Nanobody edits against an Actinomycetota response regulator

The target is a response regulator transcription factor from Actinomycetota, possibly a single domain of it: MERGDSQIDGSSEAMSITILLVEDDPSVRELLKVLLEVEGYDIVEASDGLEGLEKAGALRPDLMIVDLMMPQVDGERVISRLRADPGTQRMPVIVVSGRYEALDRCRDMIGPDNVFAKPFEPVKLLKRVGTLVGQALED

The starting nanobody, numbered sequentially along its chain: EVKLVESGGGLVQPGGSLRLSCAASGSTVPFLVMGWYRQTPGKQRDLVADIFILGYKQYGDSVKGRFTISRDNTKNTVYLQMNSLKPEDTAVYYCYGLLKGVLQYWGQGTQVTVSS

In silico complex, binder last:
């Protein structure tokens, strides 16, 4: 996006943080998008795990947040596929989920601070996002 | 100065109803999230319900179907309608608001007591 403002040339791109938000419920997807956009993040949306994985590979976002409630696609499977692809294997991931049995396995794979059960606490989610994208920038 | 002020607590018999209100002052913009937590002695605050600026609602498992949260963004006010109250609902109820970022505000608390 170009506005003719010299302030946003290369430096705007260097400061831009892109978050891929994978959520099949449109209402939950919109609330998370608003919560994150107010913080200044650029949001790319996906409505299912396959679209999420395709966009993760194509766009290389700074963080993926995945909220998968469907039986066929859970957080563990999404994480495994990201880690198997050299283009996404280092991508930070947060899982937001409605208490599926696989939550403990997700915690083992990405750490307990990156797994949020629903109902989630917005402040804790926002703080964790900030930490993960700041750590990625320092790398 | 941003302040949150709760009202509507009190003593009620089991099966009764109460309506809590929480008004925010000192902010020119609506809160992203407003809601209620409750605390019993010796325990941490638990989420009762919250409501996001666009209307999405979350409820704690123990209150689903009995409590209803709503908000009026023009008045920066959140409401909690509590029906079918049980002795287990006895607690101090705290209003909570997330204004922007991680900037949280808490009310002073209002006592709800459910006892025969």
């Amino acid at each position: 996006m170009e506005r003719g403002d010299s302030q946003i040339d290369g430096s705007s791109e260097a400061m831009s943080i892109t978050i891929l938000l994978v959520e099949d419920d449109p209402s939950v997807r919109e609330l998370l998008k608003v919560l994150l956009e107010v913080e200044g993040y650029d949001i790319v949306e996906a409505s299912d795990g396959l679209e999420g994985l395709e966009k993760a590979g194509a766009l290389r976002p700074d963080l993926m947040i995945v909220d998968l409630m469907m039986p066929q696609v859970d957080g563990e499977r999404v994480i495994s596929r990201l880690r198997a692809d050299p283009g996404t294997q280092r991508m930070p991931v947060i899982v937001v989920s409605g208490r599926y049995e696989a939550l403990d396995r997700c915690r083992d794979m990405i750490g307990p601070d990156n797994v949020f059960a629903k109902p989630f606490e917005p402040v804790k989610l926002l703080k964790r996002v900030g930490t993960l994208v700041g750590q990625a920038l320092e790398d | 100065e941003v302040k949150l002020v709760e009202s509507g607590g009190g003593l009620v018999q089991p099966g009764g109803s109460l309506r809590l209100s929480c008004a925010a002052s000192g902010s020119t913009v609506p809160f992203l999230v407003m809601g209620w937590y409750r605390q019993t002695p010796g325990k941490q605050r638990d989420l009762v319900a919250d409501i996001f600026i666009l209307g999405y609602k979350q409820y704690g498992d123990s209150v689903k179907g009995r409590f209803t949260i709503s908000r009026d963004n023009t008045k920066n006010t959140v409401y909690l309608q509590m029906n079918s109250l049980k002795p287990e609902d006895t607690a101090v109820y705290y209003c909570y608001g997330l204004l922007k970022g991680v900037l949280q505000y808490w009310g002073q608390g209002t006592q709800v007591t459910v006892s025969s």

All structures and binding outcomes here are predicted, and none has been measured.

1. Changing phenylalanine 52 to tyrosine in the nanobody's CDR2 scores below the starting design, which remains the running best. Phe52 sits against the target's Leu31, Leu35, Phe120 and Pro122. Tyrosine keeps three of these but loses Phe120, and the nanobody's framework Tyr37 loses its hydrogen bond to the target's Glu121. A hydroxyl probably fits poorly in such greasy surroundings.

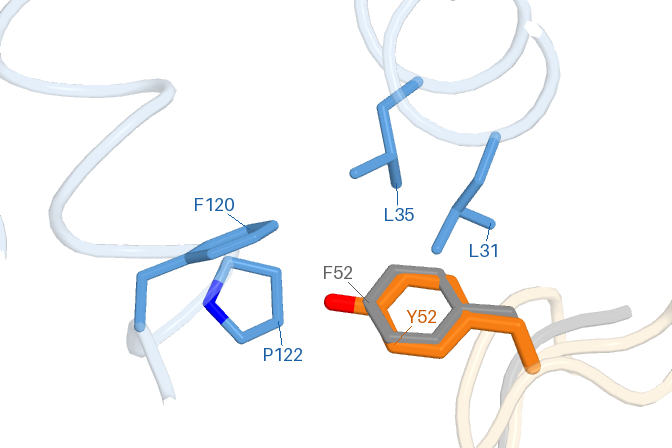
Phenylalanine 52 to tyrosine, with the old side chain gray, the new one orange, and target Leu31, Leu35, Phe120 and Pro122 blue. Dashes in these pictures mark polar contacts in a single prediction; the text counts only contacts that most of the models share.

2. Valine 102 to asparagine, in CDR3, scores above the starting design and becomes the running best. Valine rests on the target's Val123 and Lys127. Asparagine stays on Val123, trades Lys127 for Leu126, and hydrogen-bonds to the Val123 backbone. That bond, which a valine side chain cannot make, plausibly anchors the loop.

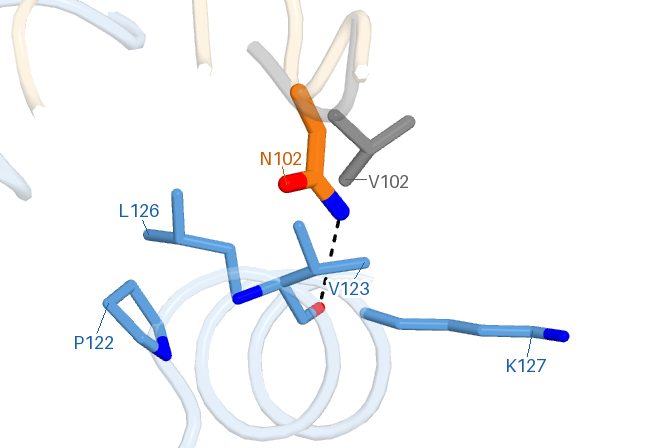
Valine 102 to asparagine, with target Pro122, Val123, Leu126 and Lys127.

3. Phenylalanine 52 to leucine plus glutamine 58 to tyrosine, both in CDR2, scores far below the running best. The variant has no reliable predicted pose, so its contacts are unknown. It gives up the ring in the hydrophobic patch and the glutamine that lies on the target's Pro119 and Phe120, hydrogen-bonding to the latter's backbone. Either loss could be responsible.

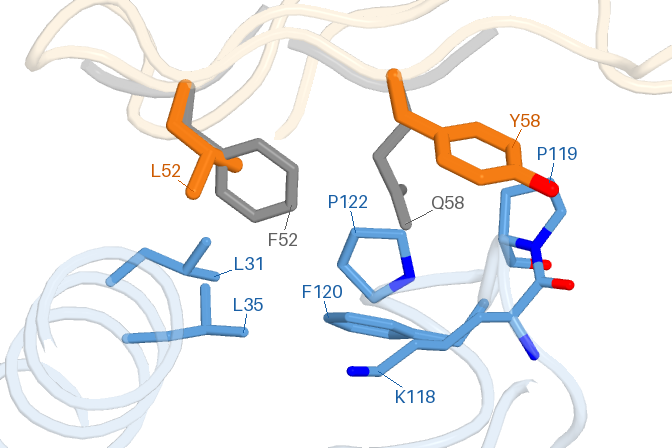
Phenylalanine 52 to leucine and glutamine 58 to tyrosine, overlaid on the earlier pose, with target Leu31, Leu35, Pro119, Phe120 and Pro122.

4. With glutamine 104 to glutamate in CDR3, the variant scores above the running best and replaces it. Both side chains lean on the target's Val123, while the nanobody's Tyr37 loses contact with the target's Glu121. The edit adds negative charge with little change of shape, but no salt bridge appears, and the contacts leave the gain unexplained.

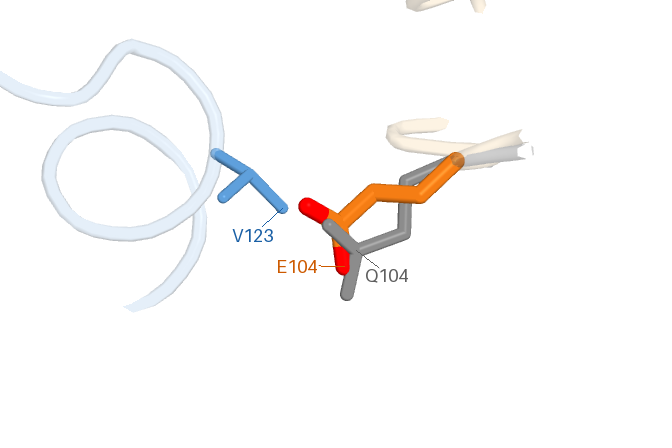
Glutamine 104 to glutamate, with target Val123.

5. Leucine 103 to arginine scores level with the running best and is not kept. Neither side chain at this CDR3 position makes lasting contact with the target, which is probably why swapping a greasy residue for a charged one matters so little.

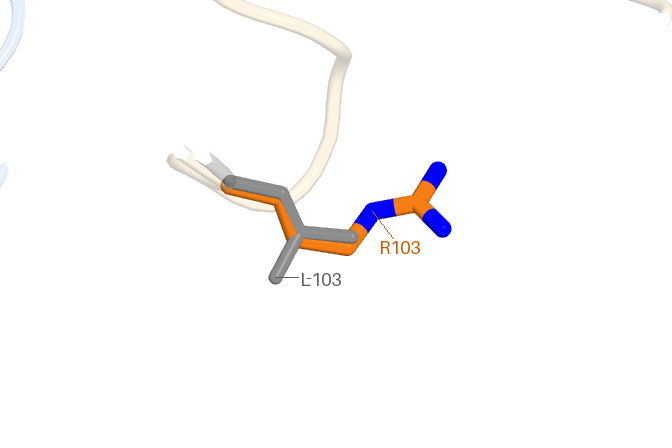
Leucine 103 to arginine, with no target residue near enough to draw.

6. Leucine 98 to tyrosine, also in CDR3, scores far below the running best. Leucine packs against the target's Val123; tyrosine adds Leu126 and a hydrogen bond to Glu39. However, the nanobody's Asn102 loses its backbone hydrogen bond and its packing on Val123 and Leu126, shifting to Lys127. The ring seems to gain its contacts by displacing a more useful neighbor.

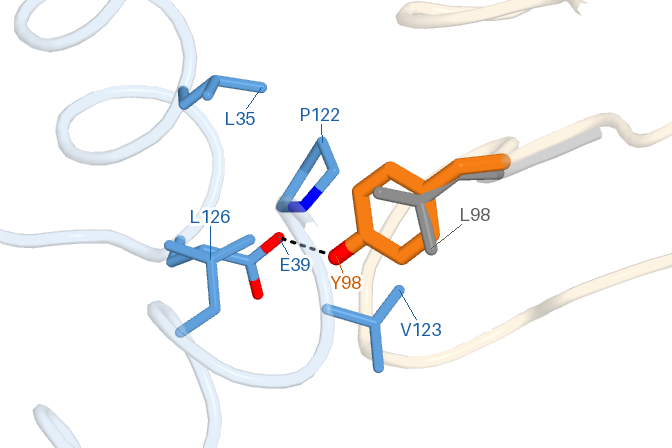
Leucine 98 to tyrosine, with target Leu35, Glu39, Pro122, Val123 and Leu126.

7. For lysine 57 to isoleucine in CDR2, the variant scores about the same as the running best, which stands. Although it lies between the nanobody's contacting Tyr56 and Gln58, position 57 has no consistent target contact with either side chain.

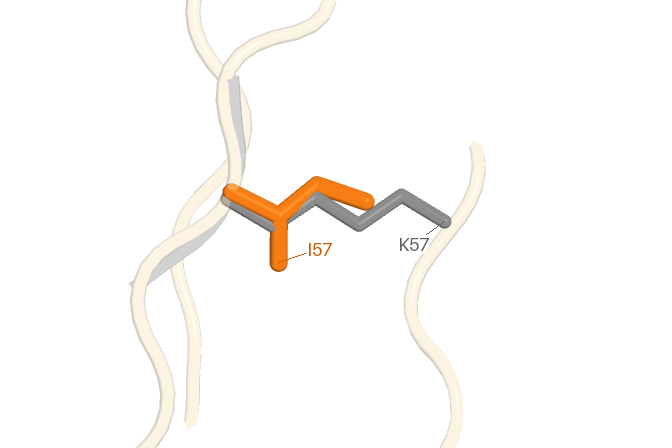
Lysine 57 to isoleucine, with no target residue within drawing range.

8. Lysine 100 to proline in CDR3 scores on a par with the running best, so lysine stays. Both residues rest against the target's Val38. This contact apparently needs no positive charge, and the loop seems to accept proline's restricted backbone.

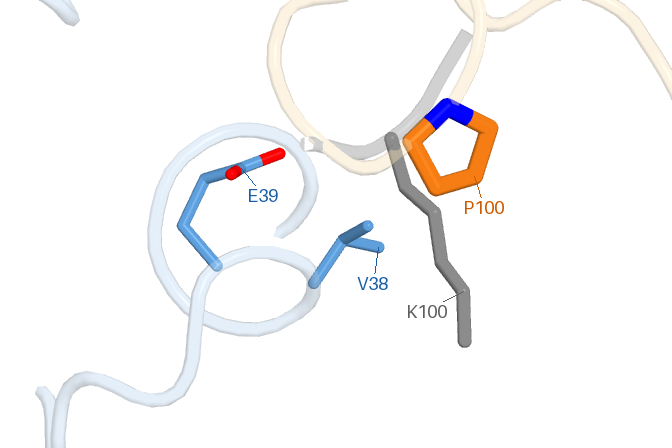
Lysine 100 to proline, with target Val38 and Glu39.

9. The variant with valine 33 to isoleucine in CDR1 scores far below the running best. Valine touches the target's Pro122. Isoleucine reaches Leu35 as well, but the nanobody's Phe52 comes off the target's Phe120, as the tyrosine did in variant 1. One extra carbon may be enough to crowd the ring out of position.

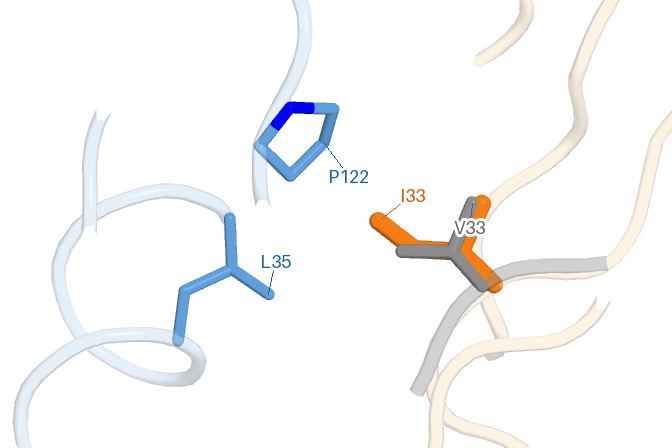
Valine 33 to isoleucine, with target Leu35 and Pro122.

10. Leucine 54 to serine in CDR2, together with leucine 99 to alanine in CDR3, scores above the running best, and both edits carry forward. Leu54 only grazes the target's Glu30 and Val34, and serine grazes Leu31 instead. Leu99 has no stable contact, while alanine brushes Glu39. Elsewhere, the nanobody's Tyr56 gains the target's Ser27, and its Leu98 gains Pro122. Trimming two underused side chains may let the loops settle closer, though neither edit can be credited alone.

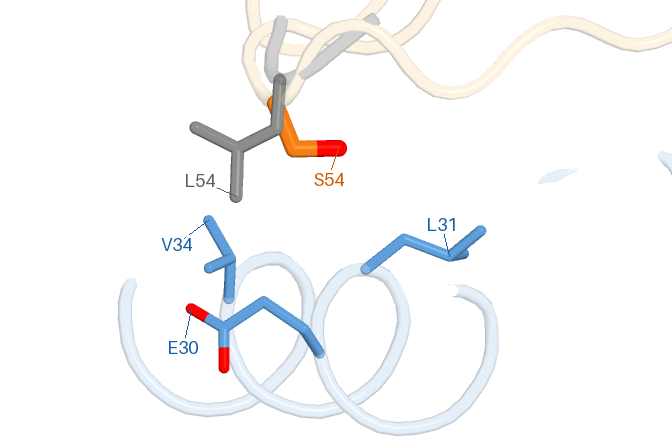
Leucine 54 to serine, with target Glu30, Leu31 and Val34.

11. Lysine 57 to isoleucine, tried on the updated running best, scores level with it and is left out. As before, neither residue engages the target steadily, so the charge here seems unimportant.

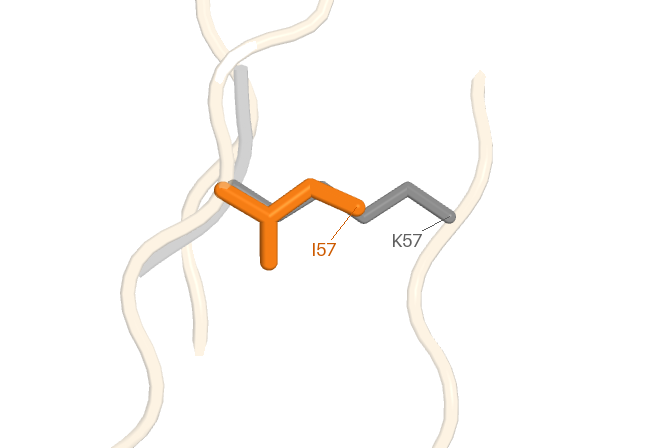
Lysine 57 to isoleucine, again with no target residue close enough to show.

12. Combining tyrosine 59 to histidine in CDR2 with leucine 98 to phenylalanine scores far below the running best. Position 59 only skims the target's Pro119 either way. Phe98 keeps leucine's contacts with Pro122 and Val123 and adds Leu35 and Leu126, while the nanobody's Asn102 loses Leu126. The resemblance to variant 6 suggests that a ring at 98 is too bulky, though the histidine may contribute.

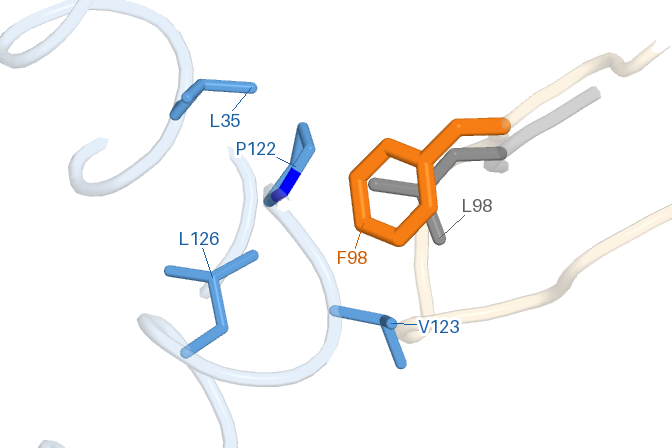
Leucine 98 to phenylalanine, with target Leu35, Pro122, Val123 and Leu126.

13. Valine 33 to alanine with serine 54 to valine scores about even with the running best, and neither edit is adopted. Alanine loses the target's Pro122, while Val54 packs against Leu31 and Val34, where serine only brushed Leu31. The effects may cancel, or both may be small. Position 33 appears to tolerate shrinking better than growing, at least in this pairing.

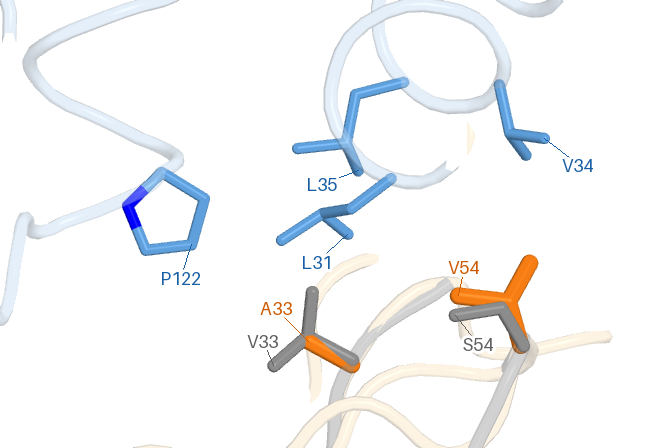
Serine 54 to valine and valine 33 to alanine, with target Leu31, Val34, Leu35 and Pro122.

14. Leucine 32 to methionine in CDR1 scores much the same as the running best, so leucine remains. Leucine touches the target's Leu35 and Val38, whereas methionine keeps only Val38. The nanobody's Phe52 also loses Leu35, so some contact with that residue looks dispensable.

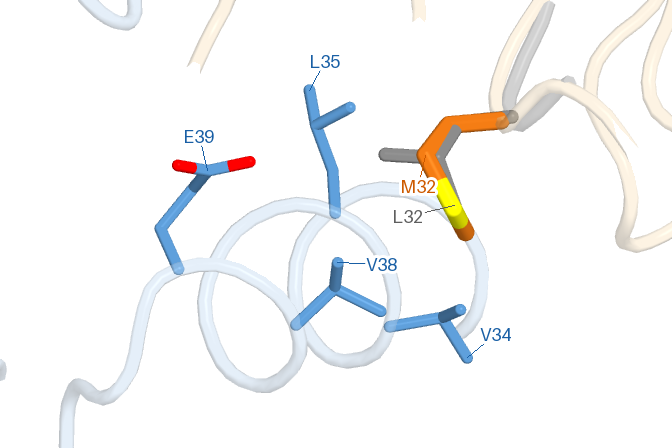
Leucine 32 to methionine, with target Val34, Leu35, Val38 and Glu39.

15. Phenylalanine 52 to methionine with isoleucine 53 to valine, both in CDR2, scores far below the running best. No dependable pose emerges. Ile53 has only a glancing contact with the target's Val34, so the likelier cause is replacing the flat, rigid ring with a flexible chain, although the edits are not separated.

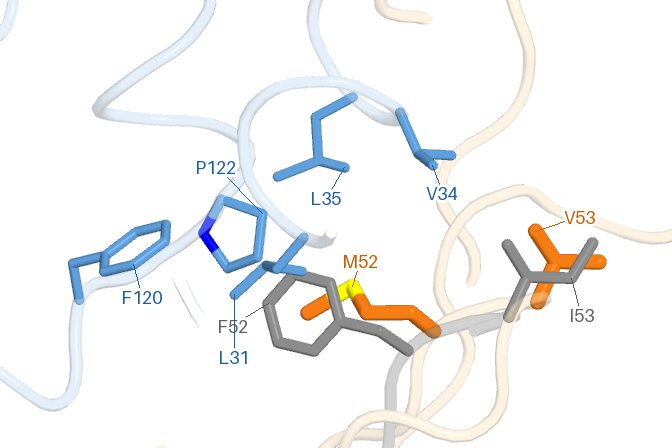
Phenylalanine 52 to methionine and isoleucine 53 to valine, with target Leu31, Val34, Leu35, Phe120 and Pro122.

16. Pairing phenylalanine 52 to leucine with tyrosine 56 to methionine scores far below the running best. Again the complex cannot be modelled with confidence. CDR2 loses two rings, one from the hydrophobic patch and one that covers the target's Ser27, Val28 and Leu31. Their shares of the drop are unknown, but every variant lacking a ring at 52 ends without a trustworthy pose.

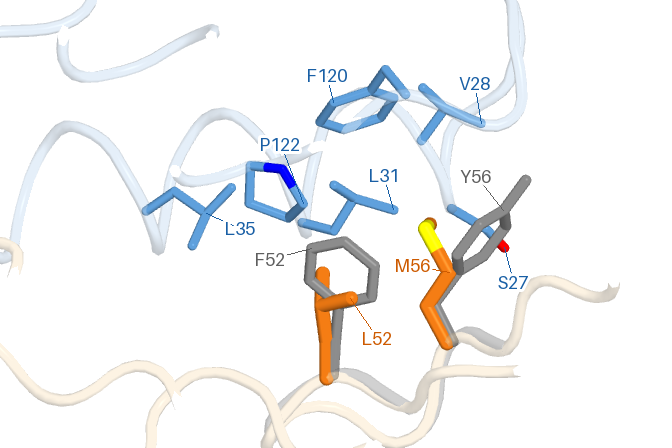
Phenylalanine 52 to leucine and tyrosine 56 to methionine, overlaid on the earlier pose, with target Ser27, Val28, Leu31, Leu35, Phe120 and Pro122.

The overall best is variant 10, which scores far above the starting design and has a confidently predicted interface. It carries leucine 54 to serine, leucine 99 to alanine, valine 102 to asparagine and glutamine 104 to glutamate.

Its sequence: EVKLVESGGGLVQPGGSLRLSCAASGSTVPFLVMGWYRQTPGKQRDLVADIFISGYKQYGDSVKGRFTISRDNTKNTVYLQMNSLKPEDTAVYYCYGLAKGNLEYWGQGTQVTVSS

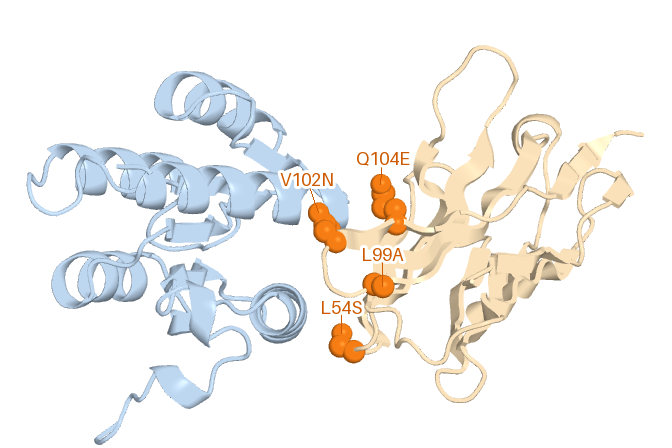
The whole final complex, with the target pale blue, the nanobody pale orange, and side chains that differ from the start as orange spheres.

Against this target, the predictions favor close coverage of a mostly hydrophobic surface, with a few hydrogen bonds around it. At the center, they favor phenylalanine at nanobody position 52, against the target's Leu31, Leu35, Phe120 and Pro122. Modest aliphatic side chains surround it: the nanobody's Val33 on Pro122, Leu98 on Pro122 and Val123, Leu32 on Leu35 and Val38, and framework Leu47 on Pro119. Its Tyr56 covers Ser27, Val28 and Leu31, though that ring is never tested alone.

The modelled hydrogen bonds run from the nanobody's Gln58 and Asn102 to the backbones of the target's Phe120 and Val123, and from its Gly101 backbone to the target's Glu39. Glutamate is preferred to glutamine at nanobody position 104, and small residues at 54 and 99 are favored as a pair. Positions 57, 100 and 103 accept the substitutions tried. The predictions disfavor replacing Phe52, even with tyrosine, enlarging Val33, or putting a ring at 98. At those last two positions, bulk adds contacts but disturbs a neighbor, and predicted binding falls sharply.